Designing an antibody Fv against a DUF3568 family protein

The target, a DUF3568 family protein from Lentisphaerota: MYKRGFISQFALLSSLFFLSACVSKTGAPSHNVSNERFLLGSYSAILASNLFDTDKAIRATAARAKLVEEVRRNKYNNIEYVYRDFYDNKVFFKVWETEDKQSRIEIKVGKLGDKRSSQELLIAIDEELRASGR

The starting antibody Fv, heavy and light chains: VH: QVQLQESGPGLVAPSQSLSITCTVSGFSLTFEIDNWVRQPPGKGLEWLGMIAYKGGGAYNSALKSRLSISKDNSKSQVFLKMNSLHTDDTARYYCARHTVSNKEYWGQGTTVTVSS VL: DIVLTQSPASLSASVGETVTITCRASGNVKETLAWYQQKQGKSPQLLVYYTDSLDDGVPSRFSGSGSGTQYSLKINSLQPDDFGSYYCQHEYGALGTFGGGTKLEIK

Computed backbone of the complex, before any changes:
Amino acid sequence: MYKRGFISQFALLSSLFFLSACVSKTGAPSHNVSNERFLLGSYSAILASNLFDTDKAIRATAARAKLVEEVRRNKYNNIEYVYRDFYDNKVFFKVWETEDKQSRIEIKVGKLGDKRSSQELLIAIDEELRASGR
Amino acid sequence: QVQLQESGPGLVAPSQSLSITCTVSGFSLTFEIDNWVRQPPGKGLEWLGMIAYKGGGAYNSALKSRLSISKDNSKSQVFLKMNSLHTDDTARYYCARHTVSNKEYWGQGTTVTVSS
Amino acid sequence: DIVLTQSPASLSASVGETVTITCRASGNVKETLAWYQQKQGKSPQLLVYYTDSLDDGVPSRFSGSGSGTQYSLKINSLQPDDFGSYYCQHEYGALGTFGGGTKLEIK
């Protein structure tokens, strides 16, 4: 479930986000990515998929991006990931199950955070979820 | 639509250098990876190396001393250079682009023959 | 460097049969194992990535499995279009080593 108040922000980011990746019926591909926020170097959103499916999509996307897994910690209500890219930068993911059994994801590329790179990863995770019917 | 086209010399003498250009049409993303792969006649695929969008890369360790991969994002071109050629370097040379959110794309390859 | 040992090197099978091709790595490749199909005279095509994820448009009769150092590609109910060569590739640590290949021929 995503908040209605962020639909205009999502639509704006979706248009910029999808200029390079894909074409949809009236603009950006529509999957339930909502509540997108970039704050203090971390990019966050809600994905309309459960924690198990989101975890698999993250790991598959990281492999396609040639990220090397350094840490994956499964905690009580979240999973934390640390990957390394070709430039020896860290890529961080964190995912929680929401009350509606969806996933809240945070992405940070590099120590300071890179919005464009985080958006590329989020799009790819969303596309992986849609390709698998999830 | 992403398309890749290799352009190489065709015939090269031993001990000379090989230069192949891969021209890529389409856009680039931060996590795109460009690979070079070769296939000698009747043999399997051999990965040569890769280059990422910002120029970082990795090479097949057996060939590393003779290989250089570079790219020019402003021209949408990726370059393979191999020095000190031997007849064993005769192969079809492919470039391929791997994207995090798109399909993997391969060129048709270009044949390079190393012969006197 | 991680070496991939692919077996068998060649295989004859009939349409409708099920076949399995294996790929063994000399070190742990952390599920970064991919499978490619190459038909005579054509560029390689990705089938499976990250051990068991099918690329877009790949029929569900293809399946990948494995972990650590041992991986397999299974093809159920072979079709005429499935004959050709198959290669495994790992992409662990930014490297991209291929296996030696398996030639799948119609019986």
């Amino acid at each position: 479930m995503y908040k209605r108040g962020f639909i205009s922000q999502f639509a704006l980011l979706s248009s910029l986000f999808f200029l390079s990746a894909c074409v949809s019926k009236t603009g950006a591909p529509s999957h339930n990515v909502s509540n997108e926020r970039f704050l203090l170097g971390s990019y966050s959103a809600i994905l309309a998929s459960n924690l198990f499916d989101t975890d698999k999509a993250i790991r598959a996307t990281a492999a396609r991006a040639k990220l090397v897994e350094e840490v994956r910690r499964n905690k009580y209500n979240n999973i934390e990931y640390v990957y390394r890219d070709f430039y020896d930068n860290k890529v961080f993911f964190k995912v929680w199950e929401t009350e509606d059994k969806q996933s809240r994801i945070e992405i940070k590329v590099g120590k300071l955070g890179d919005k464009r790179s985080s958006q590329e990863l989020l799009i790819a995770i969303d596309e992986e979820l849609r390709a698998s019917g999830r | 639509q992403v398309q890749l086209q290799e352009s190489g010399p065709g015939l090269v003498a031993p001990s000379q250098s090989l230069s192949i250009t891969c021209t890529v049409s389409g856009f680039s993303l931060t996590f795109e990876i460009d690979n070079w792969v070769r296939q000698p006649p009747g043999k399997g695929l051999e990965w040569l190396g890769m280059i990422a969008y910002k120029g970082g890369g990795a090479y097949n360790s057996a060939l590393k001393s003779r290989l250089s991969i570079s790219k020019d994002n402003s021209k949408s071109q990726v370059f393979l250079k191999m020095n000190s050629l031997h007849t064993d370097d005769t192969a079809r040379y492919y470039c391929a682009r791997h994207t995090v959110s798109n399909k993997e794309y391969w060129g048709q390859g270009t044949t390079v023959t190393v012969s006197s | 460097d991680i070496v991939l040992t692919q077996s068998p090197a060649s295989l004859s099978a009939s349409v409708g049969e099920t076949v399995t091709i294996t790929c063994r790595a000399s070190g742990n490749v952390k599920e970064t194992l991919a499978w490619y199909q190459q038909k005579q005279g054509k560029s390689p095509q990705l089938l499976v990535y990250y051990t068991d994820s099918l690329d877009d448009g790949v029929p569900s009769r293809f399946s990948g499995s494995g972990s650590g150092t041992q991986y397999s590609l299974k093809i159920n109910s072979l079709q005429p279009d499935d004959f050709g060569s198959y290669y495994c590739q790992h992409e662990y640590g930014a490297l991209g080593t291929f296996g030696g290949g398996t030639k799948l021929e119609i019986k």

The site spans two helical stretches of the target, Arg59 to Ala65 and Arg116 to Glu128, and loops bearing Lys66, Phe86 and Tyr87. Antibody residues are labelled heavy or light and numbered sequentially along each chain. All structures here are models, and all binding effects are computed from them rather than measured. Each mutant is compared with the parent sequence, the best design up to that point.

What does heavy Thr30Leu + heavy Phe31Leu + light Ser53Tyr + light Glu91Leu do? Heavy Thr30 hydrogen-bonds to target Glu120, and heavy Phe31 lies against target Ala65, Ser117, Glu120 and Leu121. Light Ser53 grazes target Glu128, while light Glu91 forms a salt bridge with target Lys66.

Result: The modelled interface deteriorates sharply, leaving no reliable pose. Leucine can supply neither a side-chain hydrogen bond nor a charge, so lost polar pairing may contribute, as may the missing ring.

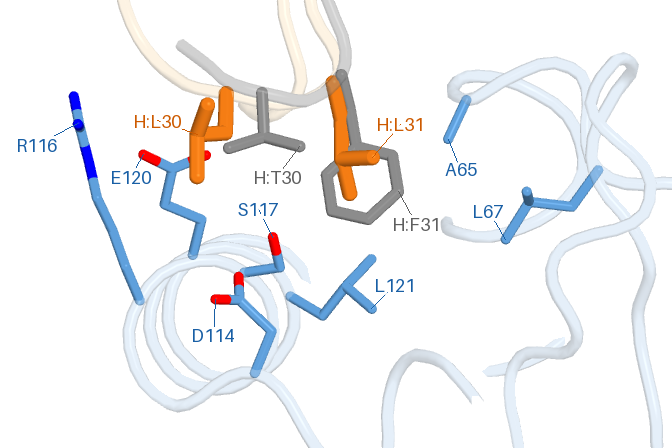
Heavy Phe31Leu and Thr30Leu near target Ser117, Glu120 and Leu121, with old side chains gray, new ones orange and target residues blue. Here and below, any dashes link polar atoms that lie close in one sampled model; the text goes by what most predictions agree on, which may be fewer bonds.

What about heavy Phe31Val + heavy Ile33Ala + heavy Met50Glu + heavy Ala52Phe? Besides changing heavy Phe31, this alters heavy Ile33, which touches target Lys66, and heavy Met50 and Ala52, which both meet target Phe86.

Result: The mutant ranks far lower and cannot be placed with confidence. Shrinking two hydrophobic side chains while enlarging another plausibly spoils the fit.

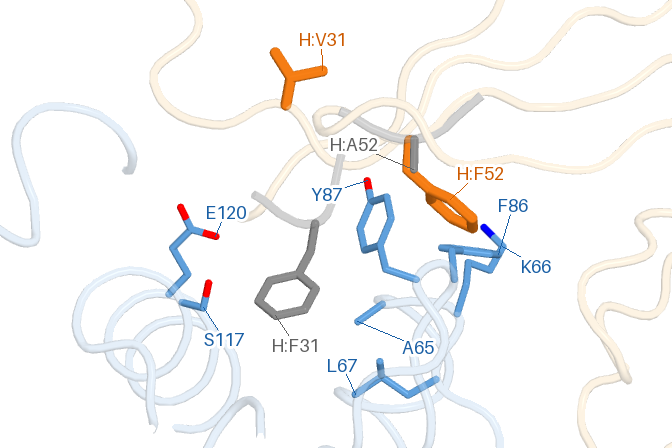
Heavy Phe31Val and Ala52Phe, overlaid on the parent pose, near target Ala65, Phe86 and Tyr87.

How does heavy Thr30Arg + heavy His98Phe + heavy Ser101Thr + light Lys30Tyr fare? Heavy Thr30 bonds to target Glu120, and heavy His98 rests on target Arg64, hydrogen-bonding to its backbone. Heavy Ser101 skims target Ala124 and Glu127; light Lys30 has no lasting contact.

Result: Predicted binding is essentially unchanged. Heavy Arg30 keeps only a backbone bond to target Glu120, heavy Phe98 disengages, and heavy Thr101 settles on target Ala124. The histidine's contacts appear dispensable here.

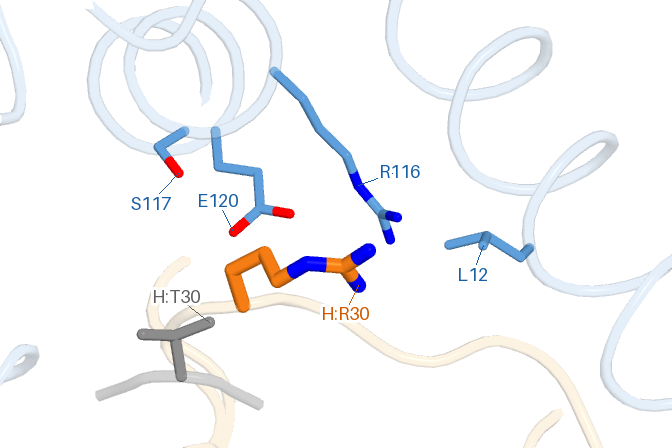
Heavy Thr30Arg beside target Arg116, Ser117 and Glu120.

What follows from heavy Phe27Asp + heavy Phe31Tyr + heavy Met50Glu + light Gly93Ser? Heavy Phe27 makes no steady contact, heavy Phe31 sits between the target helices, heavy Met50 meets target Phe86, and light Gly93 brushes target Val68.

Result: It scores level with the parent sequence. Heavy Tyr31 retains most of the ring's packing and hydrogen-bonds to target Asp85, while heavy Glu50 pairs with target Lys66. Burying polar groups costs solvation, which may offset these new bonds.

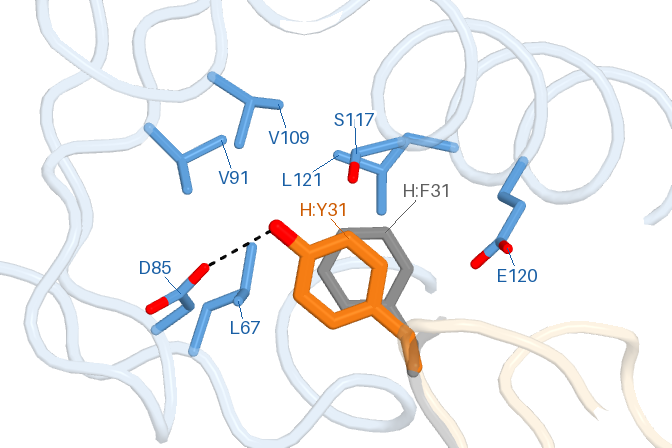
Heavy Phe31Tyr among target Asp85, Ser117, Glu120 and Leu121.

Where does heavy Ser28Arg + heavy Leu29Phe + heavy Thr99Pro + light Tyr50Glu land? Heavy Ser28 and Thr99 lightly touch target Arg116 and Arg64 respectively, and heavy Leu29 leans on target Glu120. Light Tyr50 covers target Arg59, Ala60 and Ala63.

Result: Predicted binding is greatly reduced, with no dependable pose. Glutamate is probably a poor cover for two alanines, even beside an arginine, though proline could also distort CDR-H3.

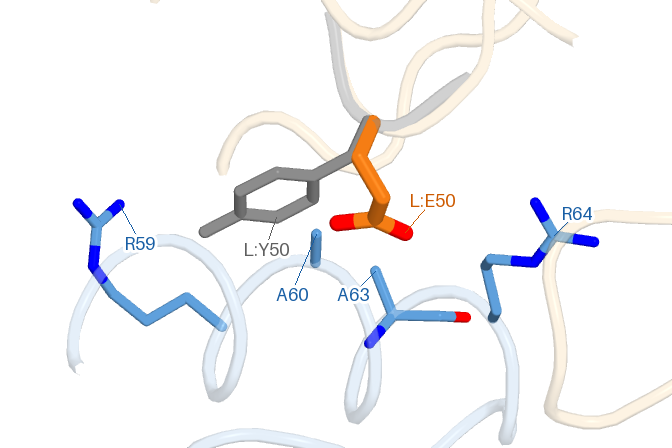
Light Tyr50Glu, overlaid on the parent pose, facing target Arg59, Ala60 and Ala63.

And heavy Gly55Val + heavy His98Gln + light Tyr50Ile + light Ser53Glu? Heavy Gly55 just reaches target Tyr87, and heavy His98 holds target Arg64. Light Tyr50 covers the target's alanine patch, with light Ser53 near target Glu128.

Result: This mutant scores far below the parent sequence, and its placement is uncertain. Isoleucine lacks tyrosine's broad face, and the new glutamate may repel target Glu128.

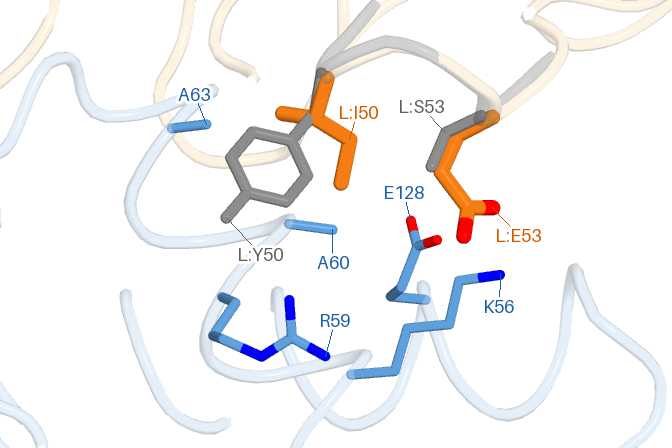
Light Tyr50Ile and Ser53Glu, overlaid on the parent pose, near target Ala60, Ala63 and Glu128.

What happens with heavy Phe27Ile + heavy Tyr53Phe + light Tyr49Trp + light Glu91Asp? Heavy Phe27 is free of the target, and heavy Tyr53 bonds to target Tyr87 through the backbone. Light Tyr49, a framework residue, lies on target Arg64 and hydrogen-bonds to target Glu128; light Glu91 pairs with target Lys66.

Result: The ranking hardly moves. Light Trp49 loses the hydrogen bond but stays on target Arg64, light Asp91 preserves the salt bridge, and heavy Phe53 keeps the backbone bond. Retaining rings and charge seems sufficient here.

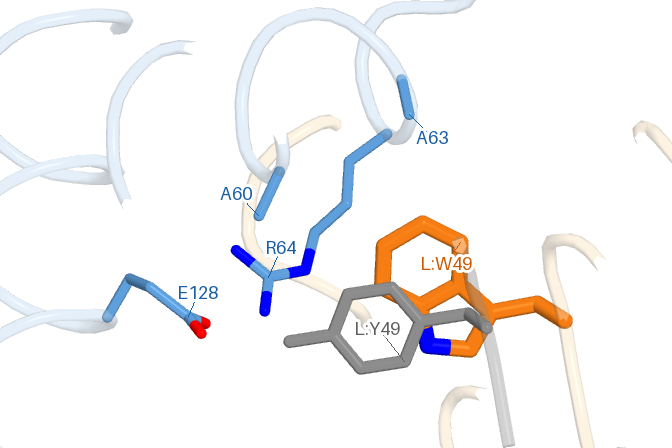
Light Tyr49Trp near target Arg64 and Glu128.

How does heavy Thr30Tyr + heavy Gly57Ala + heavy His98Ser + light Lys30Tyr compare? Heavy Thr30 and His98 hydrogen-bond to target Glu120 and Arg64 respectively; the other two residues make no stable contact.

Result: The modelled interface holds about steady. Heavy Tyr30 keeps the backbone bond, packs against target Tyr87 and Ser117, and hydrogen-bonds to target Asp85. Heavy Ser98 lets go of the target, so gains and losses may cancel.

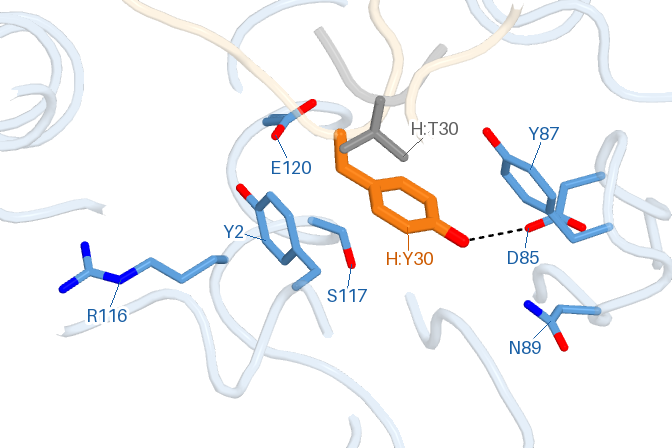
Heavy Thr30Tyr among target Asp85, Tyr87, Ser117 and Glu120.

What comes of heavy Phe31Leu + heavy His98Glu + heavy Ser101Thr + light Gly96Ala? Heavy Phe31 contacts both target helices, heavy His98 meets target Arg64, heavy Ser101 grazes target Ala124 and Glu127, and light Gly96 stays clear.

Result: The mutant is expected to reduce affinity severely, and no trustworthy pose emerges. Heavy Thr101 and other replacements of heavy His98 were tolerated earlier, so suspicion falls on losing the ring at heavy 31, although the glutamate and alanine are not cleared.

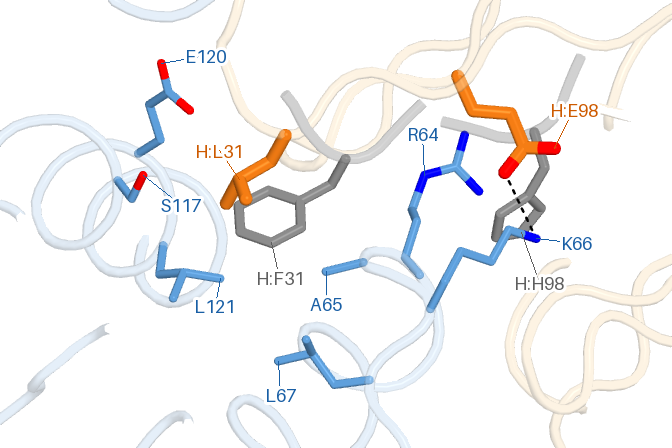
Heavy Phe31Leu and His98Glu near target Arg64, Ala65 and Leu121.

What is the effect of heavy Phe27Arg + heavy Tyr53Val + light Tyr49Phe + light Tyr50Leu? Heavy Phe27 lies off the interface, and heavy Tyr53 makes its backbone bond to target Tyr87. The light tyrosines together cover target Arg59, Ala60, Ala63 and Arg64, with light Tyr49 also bonding to target Glu128.

Result: It ranks much lower, without a convincing pose. Light Tyr49's hydrogen bond was expendable in the tryptophan mutant, making the missing ring at light 50 a likelier cause.

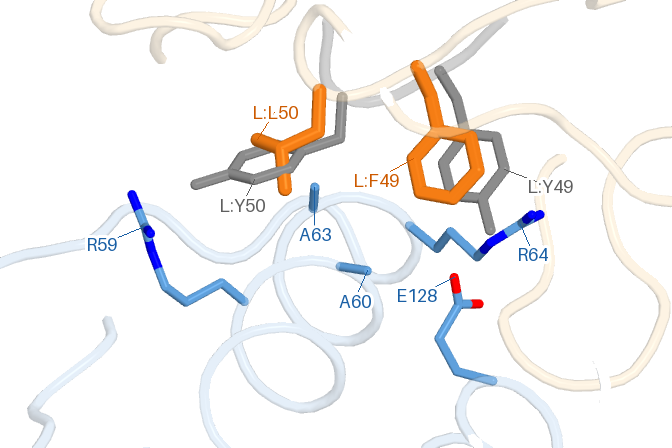
Light Tyr50Leu and Tyr49Phe near target Ala60, Ala63, Arg64 and Glu128.

What does heavy Thr30Asn + heavy Ala58Ser + heavy Ser101Thr + light Ala94Lys bring? Heavy Thr30 bonds to target Glu120, heavy Ala58 has no regular partner, heavy Ser101 skims target Ala124 and Glu127, and light Ala94 touches target Phe86.

Result: Predicted binding is improved, and this becomes the parent sequence. Heavy Asn30 hydrogen-bonds to both target Ser117 and Glu120, as suits an amide that can donate and accept. Heavy Thr101 packs against target Ala124 and Glu127, while light Lys94 stays on target Phe86. Threonine brought no gain in earlier combinations, so the other substitutions probably matter.

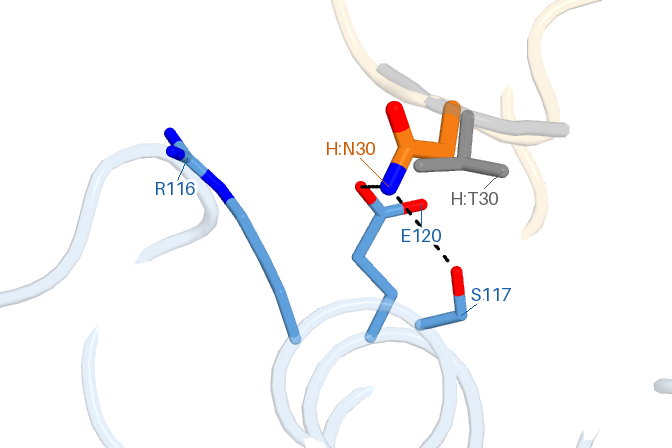
Heavy Thr30Asn beside target Arg116, Ser117 and Glu120.

How does this parent sequence respond to heavy Ile33Phe + heavy Tyr53Gly + heavy Gly56Leu + heavy Asn102Arg? Heavy Ile33 contacts target Lys66. Heavy Tyr53 now only brushes target Tyr87, heavy Gly56 makes a backbone bond to it, and heavy Asn102 grazes target Arg64.

Result: The modelled interface improves greatly, and all four substitutions are carried forward. Heavy Phe33 spans target Ala65, Lys66 and Phe86, while heavy Leu56 lies against target Phe86 and Tyr87. Heavy Gly53 forms a backbone bond to target Tyr87, and heavy Arg102 only skirts target Glu127. Fuller hydrophobic packing around the target's aromatic pair is a likely reason, though no substitution is tested alone.

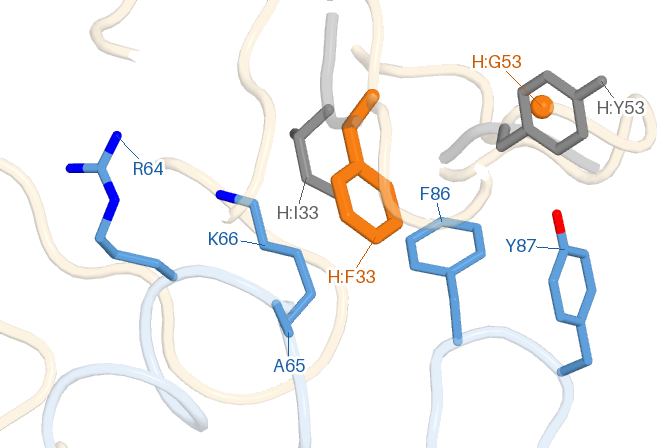
Heavy Ile33Phe and Tyr53Gly near target Ala65, Lys66, Phe86 and Tyr87.

What about heavy Gly53Val + heavy Lys54Phe + heavy Leu56Tyr + light Gly93Val? Heavy Gly53 and Lys54 make backbone bonds to target Tyr87, on which the lysine also rests. Heavy Leu56 covers target Phe86 and Tyr87, and light Gly93 has no steady contact.

Result: Predicted binding stays much the same, and the parent sequence is kept. All three heavy positions retain their contacts. Backbone bonds can survive side-chain changes, and tyrosine apparently packs about as well as leucine.

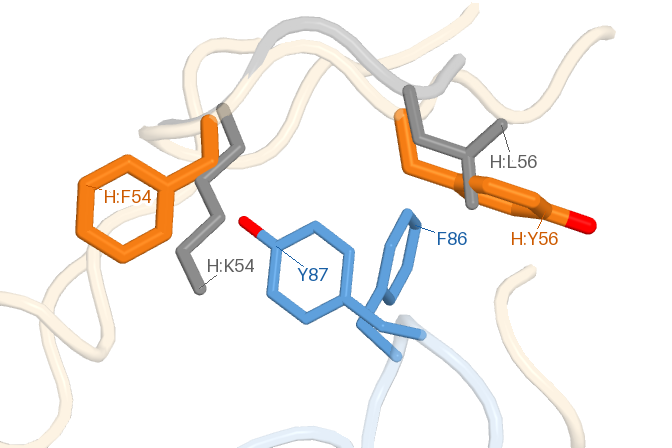
Heavy Leu56Tyr and Lys54Phe against target Phe86 and Tyr87.

Where does heavy Leu29Ile + heavy Phe31Pro + heavy Lys103Arg + light Tyr49Leu rank? Heavy Leu29 touches target Glu120, to which heavy Phe31 makes a backbone bond while packing between the helices. Heavy Lys103 grazes target Arg64; light Tyr49 engages target Arg64 and Glu128.

Result: It scores below the parent sequence. Heavy Pro31, lacking both ring-sized reach and a backbone NH, touches only target Ala65, and heavy Asn30 loses contacts too. Light Leu49 releases target Glu128. New salt bridges from heavy Arg103 to target Glu127 and heavy Arg102 to target Glu128 apparently cannot compensate.

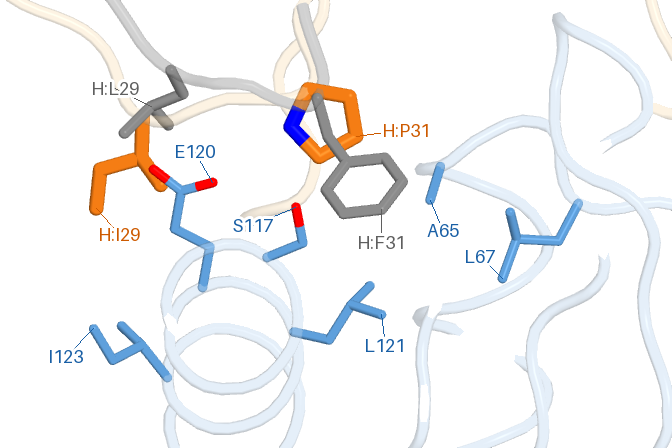
Heavy Phe31Pro and Leu29Ile near target Ala65, Glu120 and Leu121.

How does heavy Phe33Met + heavy Leu56Ala + heavy Ser58Leu + light Tyr49Asn do? Heavy Phe33 spans target Ala65, Lys66 and Phe86, heavy Leu56 covers the aromatic pair, and heavy Ser58 brushes target Phe86. Light Tyr49 holds target Arg64 and Glu128.

Result: The modelled interface deteriorates markedly. Heavy Met33 loses target Ala65, and light Asn49 loses target Glu128. Heavy Ala56 keeps its partners but offers less surface, so thinner packing probably outweighs the contact heavy Leu58 gains with target Phe86.

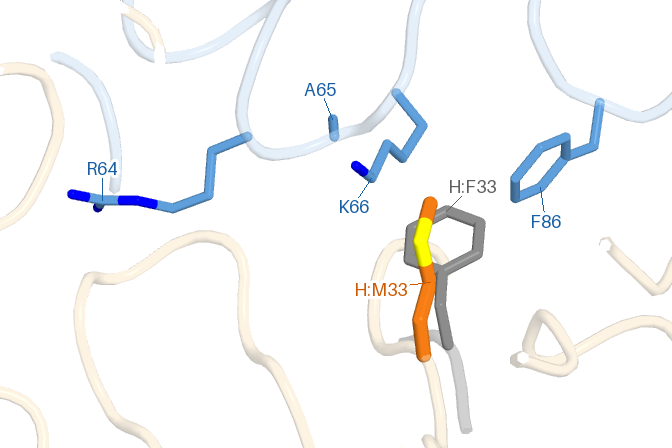
Heavy Phe33Met near target Ala65, Lys66 and Phe86.

What happens with heavy Phe33Met + heavy Met50Val + heavy His98Tyr + light Tyr50Phe? Heavy Phe33 and Met50 both contact target Lys66 and Phe86, the former also reaching target Ala65. Heavy His98 bonds to target Arg64, and light Tyr50 covers the alanine patch.

Result: Predicted binding is reduced. Heavy Met33 again misses target Ala65, heavy Val50 leaves target Lys66, and heavy Tyr98 disengages. Light Glu91 also loses its salt bridge. Light Phe50 keeps its packing and adds target Lys56, so the damage more likely lies around target Lys66.

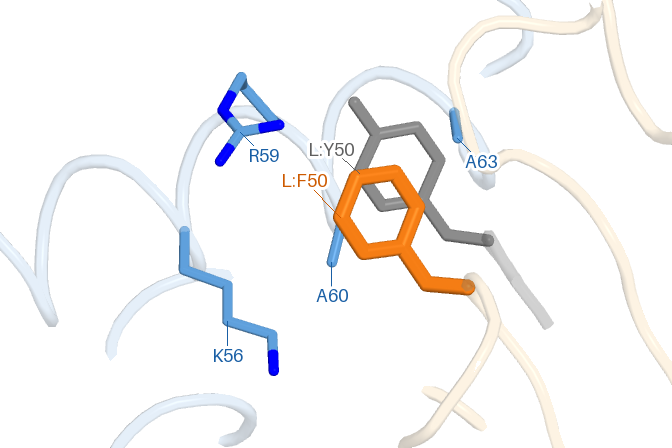
Light Tyr50Phe near target Lys56, Arg59, Ala60 and Ala63.

The best design overall carries heavy Thr30Asn + heavy Ile33Phe + heavy Tyr53Gly + heavy Gly56Leu + heavy Ala58Ser + heavy Ser101Thr + heavy Asn102Arg + light Ala94Lys. It ranks far higher than the start, with a confidently modelled interface.

Its sequence: VH: QVQLQESGPGLVAPSQSLSITCTVSGFSLNFEFDNWVRQPPGKGLEWLGMIAGKGLGSYNSALKSRLSISKDNSKSQVFLKMNSLHTDDTARYYCARHTVTRKEYWGQGTTVTVSS VL: DIVLTQSPASLSASVGETVTITCRASGNVKETLAWYQQKQGKSPQLLVYYTDSLDDGVPSRFSGSGSGTQYSLKINSLQPDDFGSYYCQHEYGKLGTFGGGTKLEIK

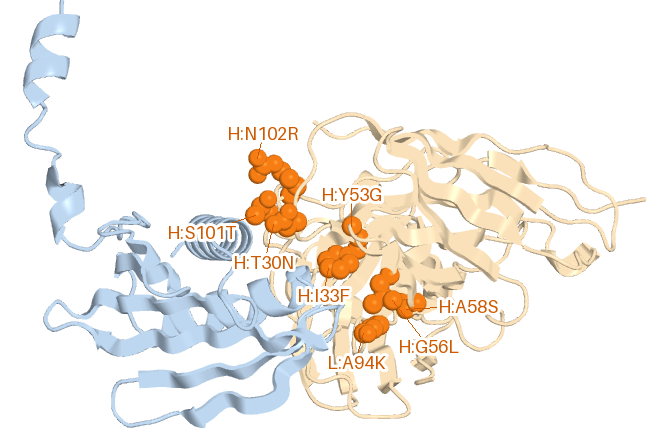
The whole final complex, target pale blue and binder pale orange, with side chains that differ from the start as orange spheres.

What, then, does this target want? Since substitutions came in groups, each preference is an inference. The predictions favor aromatic rings at heavy 31, against target Ala65 and Leu121; at heavy 33, across target Ala65, Lys66 and Phe86; and at light 50, over target Ala60 and Ala63. Light 49 does best with tyrosine or tryptophan on target Arg64. Around target Phe86 and Tyr87, they favor leucine or tyrosine at heavy 56 and backbone bonds from heavy 53 and 54, whose side chains can vary.

Among polar contacts, the models favor asparagine at heavy 30 for target Ser117 and Glu120, and an acid at light 91 for target Lys66. The best design also has light Lys94 paired with target Asp88, heavy Thr101 on target Ile123 and Ala124, and heavy His98 on target Arg64. The predictions argue against swapping the key rings for aliphatic or acidic side chains, shrinking heavy 56, or relying on peripheral salt bridges to replace central packing.